Nanobody substitutions against a bacterial LAGLIDADG domain protein

The target is a bacterial homing endonuclease LAGLIDADG domain-containing protein.

Target sequence: MDAFLSKEAFQMLLALSLISSTSNSDGLLIGHKRGHRFFVEKIFSSSKGFFPSLKKYYALNQAFDKKILGFFSFQTDDKKVKKILAPFAYGKLFLQININKQKKMAFKSYIIDYEKEFFLSHIQLKSTK

Starting nanobody, numbered sequentially along the chain: QVQLQESGGGLVQPGGSLRLSCAASGSISSIRALGWYRQPPGKQREWVATITESGRTNYADSVKGRFAISRDNAKNTVYLQMNDLKPEDTAVYYCNAMPRTLESWGQGTQVTVSS

The two are predicted to dock like this:
Amino acid sequence: MDAFLSKEAFQMLLALSLISSTSNSDGLLIGHKRGHRFFVEKIFSSSKGFFPSLKKYYALNQAFDKKILGFFSFQTDDKKVKKILAPFAYGKLFLQININKQKKMAFKSYIIDYEKEFFLSHIQLKSTK
Amino acid sequence: QVQLQESGGGLVQPGGSLRLSCAASGSISSIRALGWYRQPPGKQREWVATITESGRTNYADSVKGRFAISRDNAKNTVYLQMNDLKPEDTAVYYCNAMPRTLESWGQGTQVTVSS
Repeated sequence: MDAFLSKEAFQMLLALSLISSTSNSDGLLIGHKRGHRFFVEKIFSSSKGFFPSLKKYYALNQAFDKKILGFFSFQTDDKKVKKILAPFAYGKLFLQININKQKKMAFKSYIIDYEKEFFLSHIQLKSTK
Repeated sequence: QVQLQESGGGLVQPGGSLRLSCAASGSISSIRALGWYRQPPGKQREWVATITESGRTNYADSVKGRFAISRDNAKNTVYLQMNDLKPEDTAVYYCNAMPRTLESWGQGTQVTVSS
């Protein structure tokens, strides 16, 4: 199981990283899944964590034609992650993004998985060119 | 608090094999998955393999078919069998534990593949 980050989605994340503040560091991943692969095509940034509320998450998922693949954050903490360690997010993607010392994006990619409780399990992230 | 200790690194010729071990101690009942990362010289740390508590595995493409992750629950130990080693596998190999949200890391073990 792995994830592909399209050039377009990468550029949207890069642009967000240049203007990110504490209020716009998180959001949703939008795209499609085929077999064991996630294809991230675009993002939707949020001023209130990954999404404003669970009610709004479901409304956004309907508006995106049920193509919400998962979540991303530039400023990850335990409280944010705990919100997606729940049944609604099972099998969804989470991208943790850090700006390294060379001012480039570094990714850690996970699936929200379950073994006695919900947790983050690693998968490989690839970029399409 | 999870403590992780890697062992089994060393110098090996191309085409050779090594088996890495990672012993877990402390709050081990909280561990849902164990895994391996590596940091090649001058490069960023990269993910290698993961095994869940129930034994489900996942691998980076660069090691699929050559590396095998396994665990011994009685010993709270995870293993990385590395076969058909190549010079590009040269790195410091780190064990990590994924309880729920934050990872715990070992101190690393050096693997060098060279003639």

Every structure here is predicted, and all statements about binding are inferred from those models without any measurement.

Step 1. The first substitution is T to L at position 101, in the binder's CDR3, where threonine hydrogen-bonds to target D78 and rests against V81. Predicted binding is about the same, so the starting design remains the running best. Leucine lies against target K82 instead, and binder E103 loses its hydrogen bond to target H122. The new nonpolar contact may roughly offset the lost polar ones.

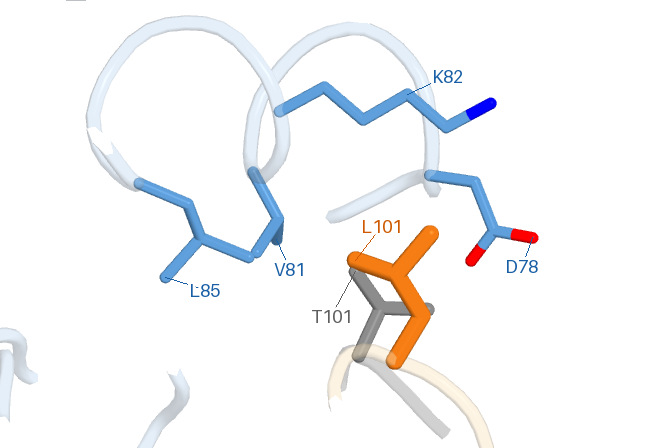
T to L at position 101, with the old side chain in gray, the new one in orange, and target D78, V81, K82 and L85 in blue. Here and below, any dashes link polar atoms that lie close in one sampled model; the description keeps to bonds found in a majority of the models.

Step 2. In CDR2, R to Y at position 56 replaces an arginine that forms salt bridges with target D113 and E115. The calculation strongly disfavors it. The variant has no reliable placement on the target, probably because a neutral ring cannot stand in for a positive charge between two carboxylates.

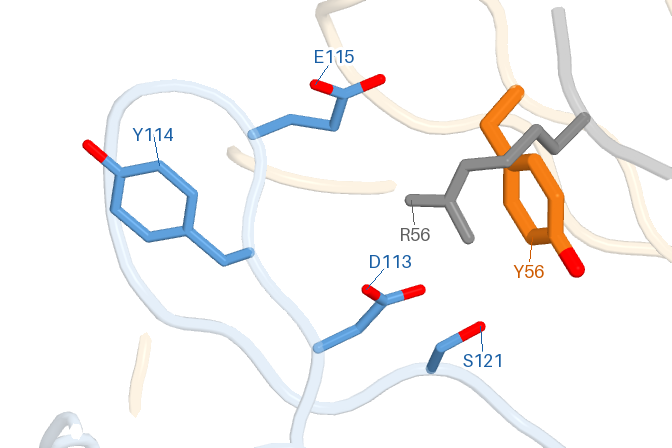
R to Y at position 56, with target D113, Y114, E115 and S121.

Step 3. Binder T50, also in CDR2, only grazes target S121 and H122. With T to L at position 50, the nanobody is predicted to bind far worse. No convincing complex forms in the model, which suggests that this lightly engaged position has little room for a larger side chain.

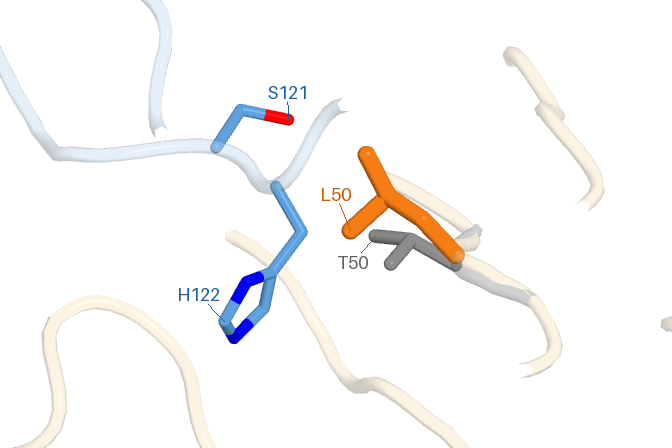
T to L at position 50, overlaid on the earlier pose beside target S121 and H122.

Step 4. Next comes R to Y at position 32, in CDR1. The arginine pairs with target E117, hydrogen-bonds to the E115 backbone and lies against both residues and F119. The substitution is computed to be very unfavorable, and the binding mode becomes uncertain. A long, rigid phenol may be unable to fit beside F119 while keeping a polar contact with E117.

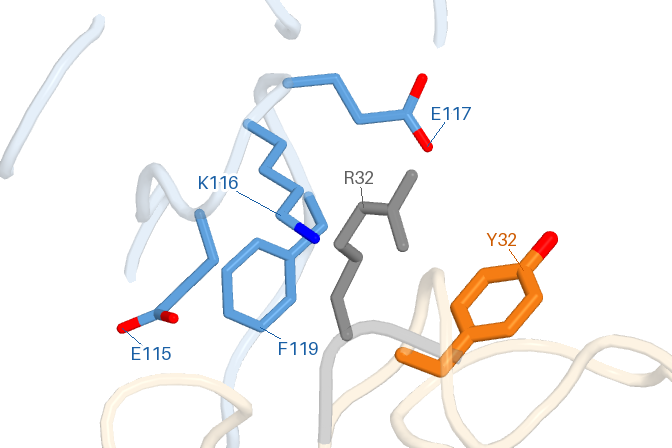
R to Y at position 32, overlaid on the earlier pose beside target E115, E117 and F119.

Step 5. R to L at position 100 removes a CDR3 arginine that touches target L85, forms a salt bridge with E117 and hydrogen-bonds to the F118 backbone. This variant is predicted to bind worse. Leucine settles against target Y110 and binder P99 meets target F119, while binder E103 loses its bond to target H122. The added packing apparently does not repay the polar contacts given up.

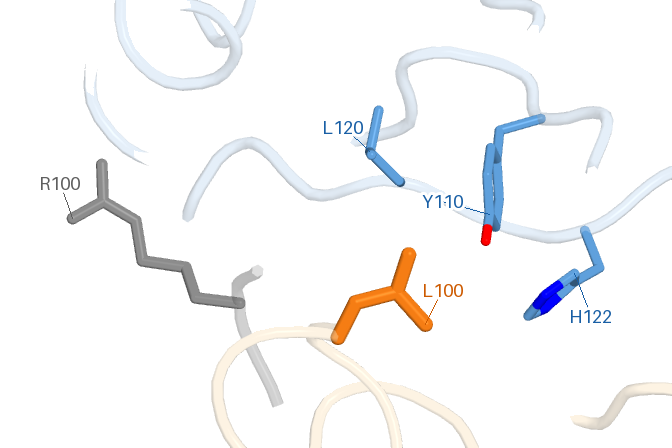
R to L at position 100, with the old binder overlaid on the new pose near target Y110, L120 and H122.

Step 6. Three substitutions come together: S to R at position 54, T to R at position 101 and E to D at position 103. On the target, the serine hydrogen-bonds to E115, the threonine contacts D78 and V81, and the glutamate engages K108, Y110 and H122. The set is heavily disfavored by the calculation. There is no dependable structure to inspect, and the loss cannot be assigned to any one change.

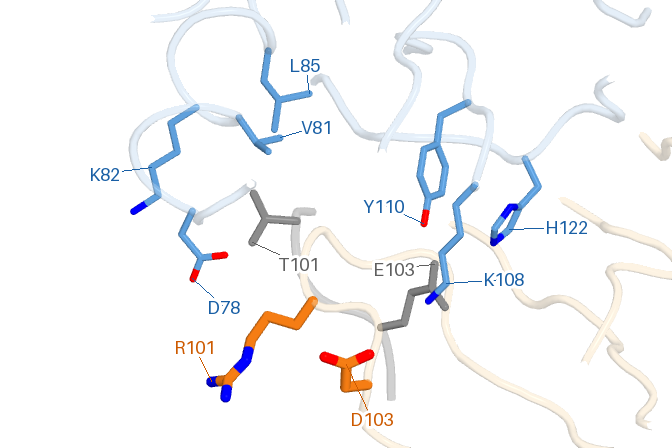
T to R at position 101 and E to D at position 103, overlaid on the earlier pose near target D78, V81, K108, Y110 and H122.

Step 7. E to Q at position 103 neutralizes the side chain that forms a salt bridge with target K108 and hydrogen bonds with Y110 and H122. Binding is predicted to be much worse, and the nanobody cannot be placed with confidence. Since glutamine is nearly the same size, the carboxylate's charge and its two acceptor oxygens are probably what matter.

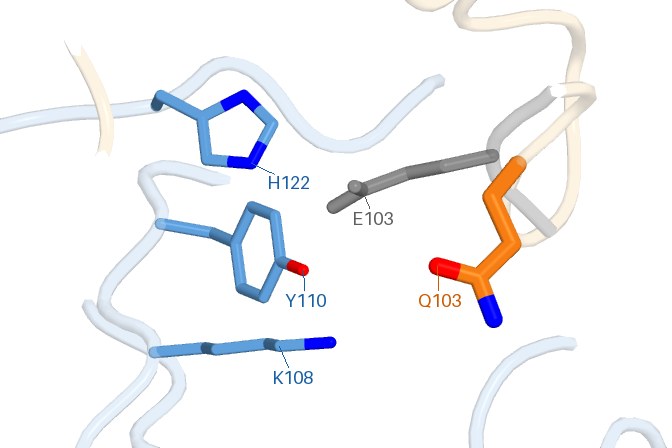
E to Q at position 103, with target K108, Y110 and H122.

Step 8. R to D at position 32 reverses the charge of the residue lying against target E115, E117 and F119. The result is computed to be highly unfavorable, with no well-defined complex. Aspartate is short, and it would likely be repelled by the two glutamates.

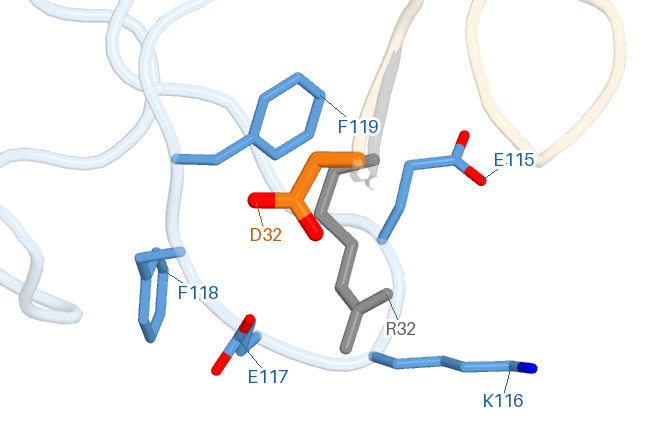
R to D at position 32, overlaid on the earlier pose beside target E115, E117 and F119.

Step 9. In CDR2, N to R at position 58 replaces an asparagine that hydrogen-bonds to the backbone of target M1. The calculation is essentially indifferent, and the substitution is not kept. The binder shifts, the arginine bonds to target S121 and the H122 backbone, and binder D61 loses its backbone hydrogen bond to target Q124. This looks like an even exchange of polar contacts.

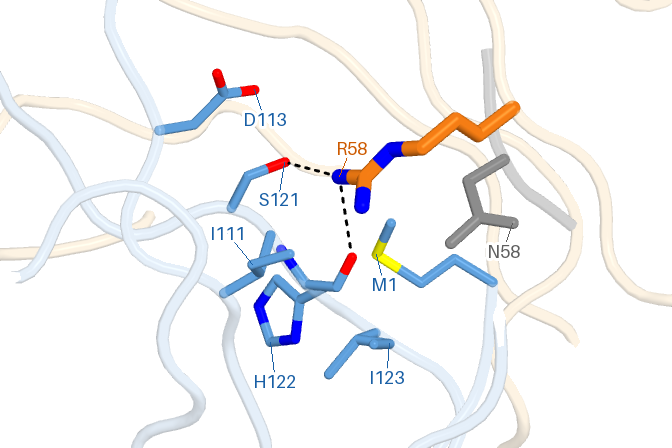
N to R at position 58, with target M1, S121 and H122.

Step 10. This step combines R to Y at position 32, E to S at position 53 and T to R at position 101. The arginine contacts target E115, E117 and F119, the glutamate pairs with target K116 close to E115, and the threonine meets target D78 and V81. The combination is predicted to bind far worse and gives no trustworthy pose. The tyrosine, already damaging alone, could account for that, so we learn little about the other two.

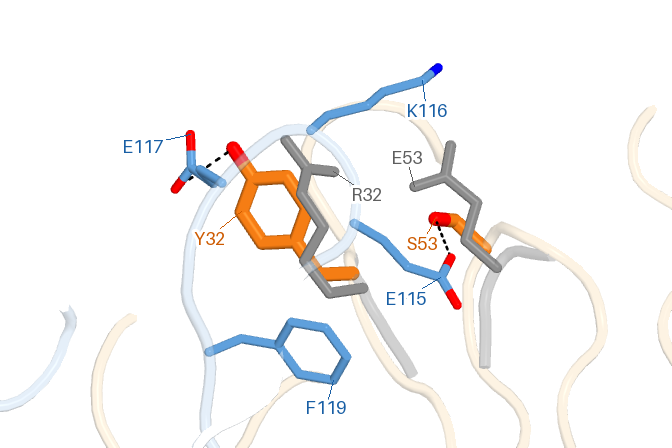
R to Y at position 32 and E to S at position 53, with target E115, K116, E117 and F119.

Step 11. L to R at position 102 puts a positive charge on a CDR3 residue that only brushes target D78. It is strongly disfavored by the calculation, and the binder's placement becomes unreliable. So slight a contact does not explain the loss, though the leucine may help shape the loop.

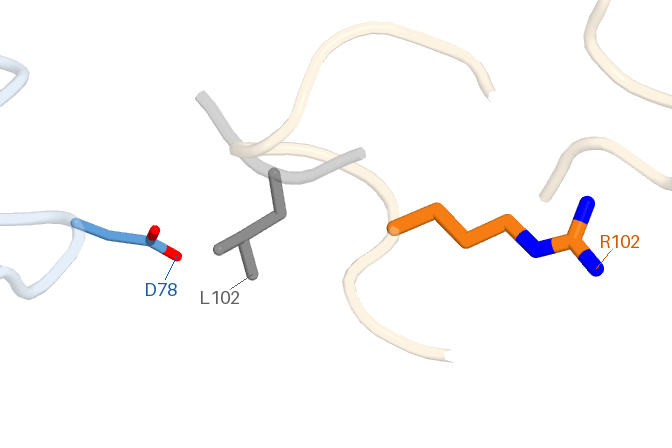
L to R at position 102, overlaid on the earlier pose beside target D78.

Step 12. N to H at position 58 again replaces the asparagine bonded to the target M1 backbone. Predicted binding is far worse, with no settled pose. Size alone is an unlikely cause, since arginine is tolerated. Perhaps the rigid ring can neither keep the original bond nor reach other partners.

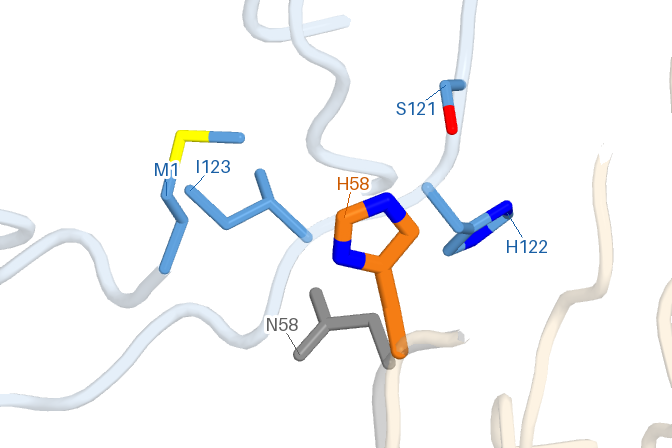
N to H at position 58, with target M1, S121, H122 and I123.

Step 13. E to Q at position 53 removes the charge from a CDR2 residue that lies against target K116 and forms a salt bridge with it, but also sits near E115. The calculation favors this variant, which becomes the running best. Binder Q53 hydrogen-bonds through its backbone to target E115. Binder R56 and E103 gain packing against target E115 and K108 respectively, while binder R32 lets go of target E115 and binder A33 of target F119. Relieving the repulsion with E115 seems to be worth more than the salt bridge.

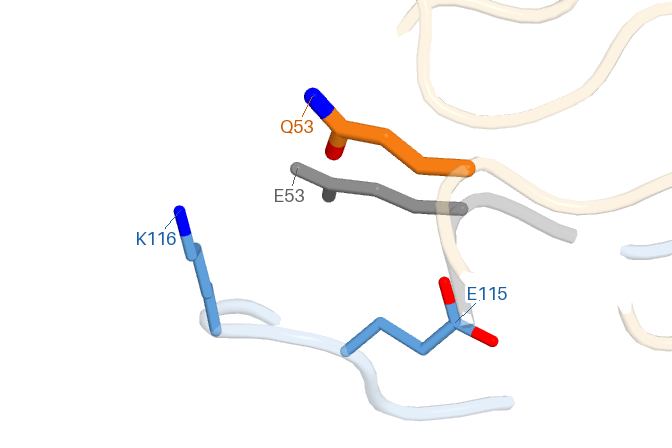
E to Q at position 53, with target E115 and K116.

Step 14. With binder Q53 carried forward, T to Y at position 50 puts a ring where threonine lightly touches target S121 and H122. This is computed to be very unfavorable, and no credible complex emerges. Leucine and tyrosine now agree in suggesting that the position needs to stay small.

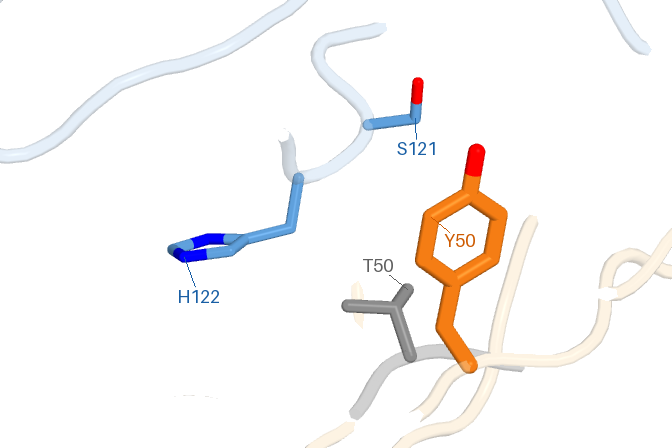
T to Y at position 50, with target S121 and H122.

Step 15. Here R to H at position 32 comes with P to L at position 99 and T to R at position 101. Beforehand, the arginine contacts target E117 and F119, the proline skims F119, and the threonine meets D78 and V81. The trio is predicted to bind better, and all three enter the running best. Binder H32 hydrogen-bonds to target E117 and keeps the packing there and on F119, while binder L99 has no consistent contact. Binder R101 stretches along target D78, V81, K82 and L85, forming a salt bridge with D78 despite the nearby positive charge of K82. Binder E103 loses its packing against target K108. The broader contact at position 101 may help, but this step cannot separate the contributions.

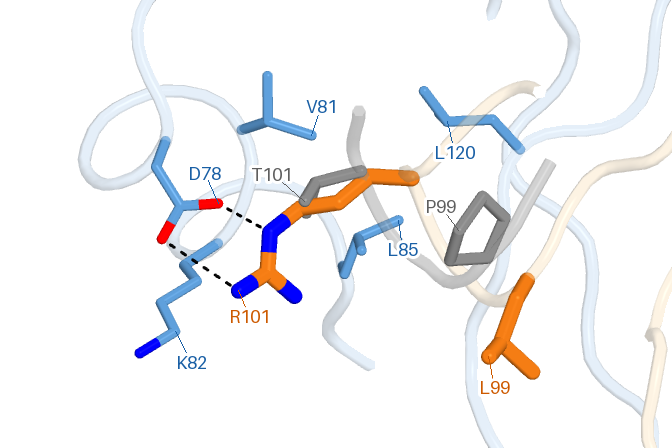
T to R at position 101 and P to L at position 99, with target D78, V81, K82, L85 and L120.

Step 16. H to R at position 32 restores the original residue where histidine contacts target E117 and F119. The reversion is predicted to bind much worse, so histidine stays. Arginine recovers its starting contacts, and binder T52 and Q53 gain packing around target E115. However, binder Y37 loses its hydrogen bond to target H122, and binder W47 comes away from target H122 and I123. In this background, arginine may draw the loops toward the acidic patch at the framework's expense.

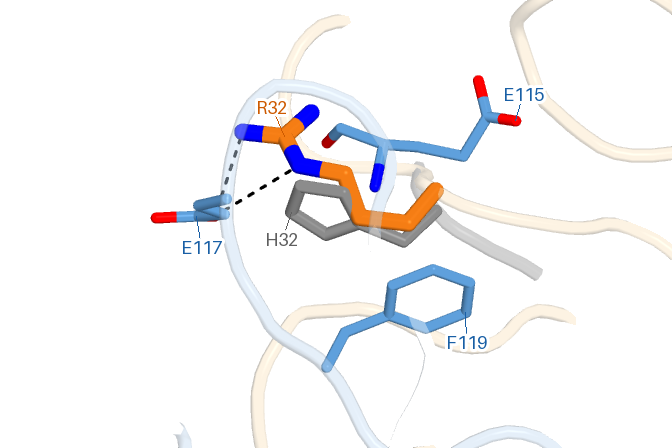
H to R at position 32, with target E115, E117 and F119.

Step 17. The substitutions are R to K at position 56, N to R at position 96 and R to V at position 101. Binder R56 bridges target D113 and E115, binder N96 just reaches target H122, and binder R101 covers target D78, V81, K82 and L85. Together they are sharply disfavored by the calculation, leaving the pose unresolved. Weaker salt bridges, crowding near H122 and lost packing are all plausible, and none is isolated.

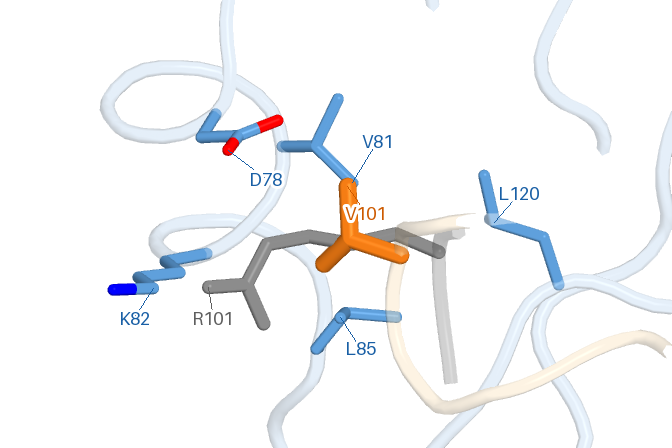
R to V at position 101, with target D78, V81, K82, L85 and L120.

Step 18. R to W at position 101 replaces the arginine that pairs with target D78 and runs past V81, K82 and L85. The substitution is computed to be favorable and joins the running best. Tryptophan hydrogen-bonds to target D78 and lies against D78, V81, L85 and L120. The indole probably suits this site because it covers nonpolar surface and still offers D78 a donor, without placing a positive charge beside K82.

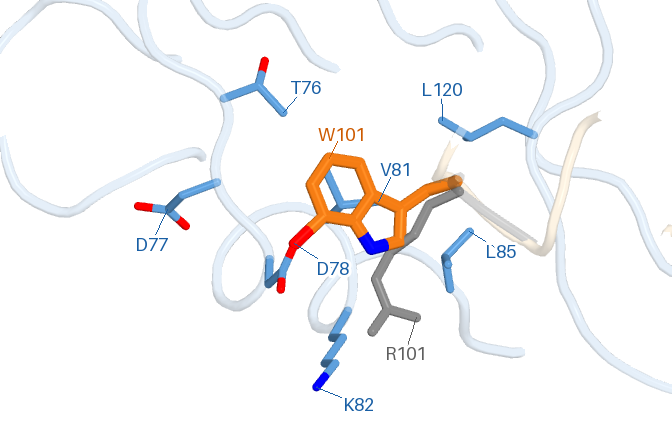
R to W at position 101, with target D78, V81, K82, L85 and L120.

The best design overall is the one from step 18. It carries R to H at position 32, E to Q at position 53, P to L at position 99 and T to W at position 101. Its interface is modelled with confidence, and it is predicted to bind far better than the starting nanobody.

Final sequence: QVQLQESGGGLVQPGGSLRLSCAASGSISSIHALGWYRQPPGKQREWVATITQSGRTNYADSVKGRFAISRDNAKNTVYLQMNDLKPEDTAVYYCNAMLRWLESWGQGTQVTVSS

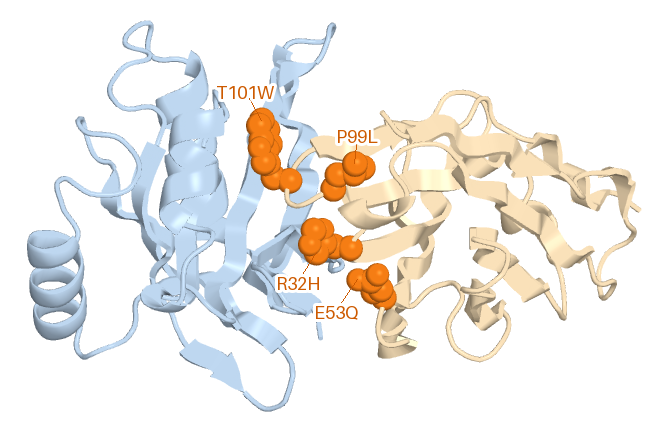
The whole final complex, with the target in pale blue, the binder in pale orange and the side chains that differ from the start as orange spheres.

Against the target's acidic stretch of D113, E115 and E117, the predictions favor hydrogen-bond donors and well-placed positive charge. On the binder, that means arginine at positions 56 and 100, neutral glutamine at 53, and the hydroxyls of T52 and S54, which both bond to target E115. At binder position 32, histidine is preferred to arginine once CDR3 has changed, so more positive charge is not automatically better.

Around target H122, the favored models use the binder's framework aromatics Y37 and W47 together with glutamate at 103. That glutamate keeps its bonds to target Y110 and H122 in the final model, although its salt bridge to K108 is gone. The target patch of D78, V81, L85 and L120 is best served by a large, mostly nonpolar side chain with a donor, here tryptophan at binder position 101. Binder L99 is never tested alone, so its value is unknown.

The predictions argue against acidic residues at binder positions 32 and 53, tyrosine at 32 or 56, leucine at 100 and glutamine at 103. They also warn against treating lightly engaged positions as free to change: bulk at 50, histidine at 58 and arginine at 102 are each computed to be very unfavorable.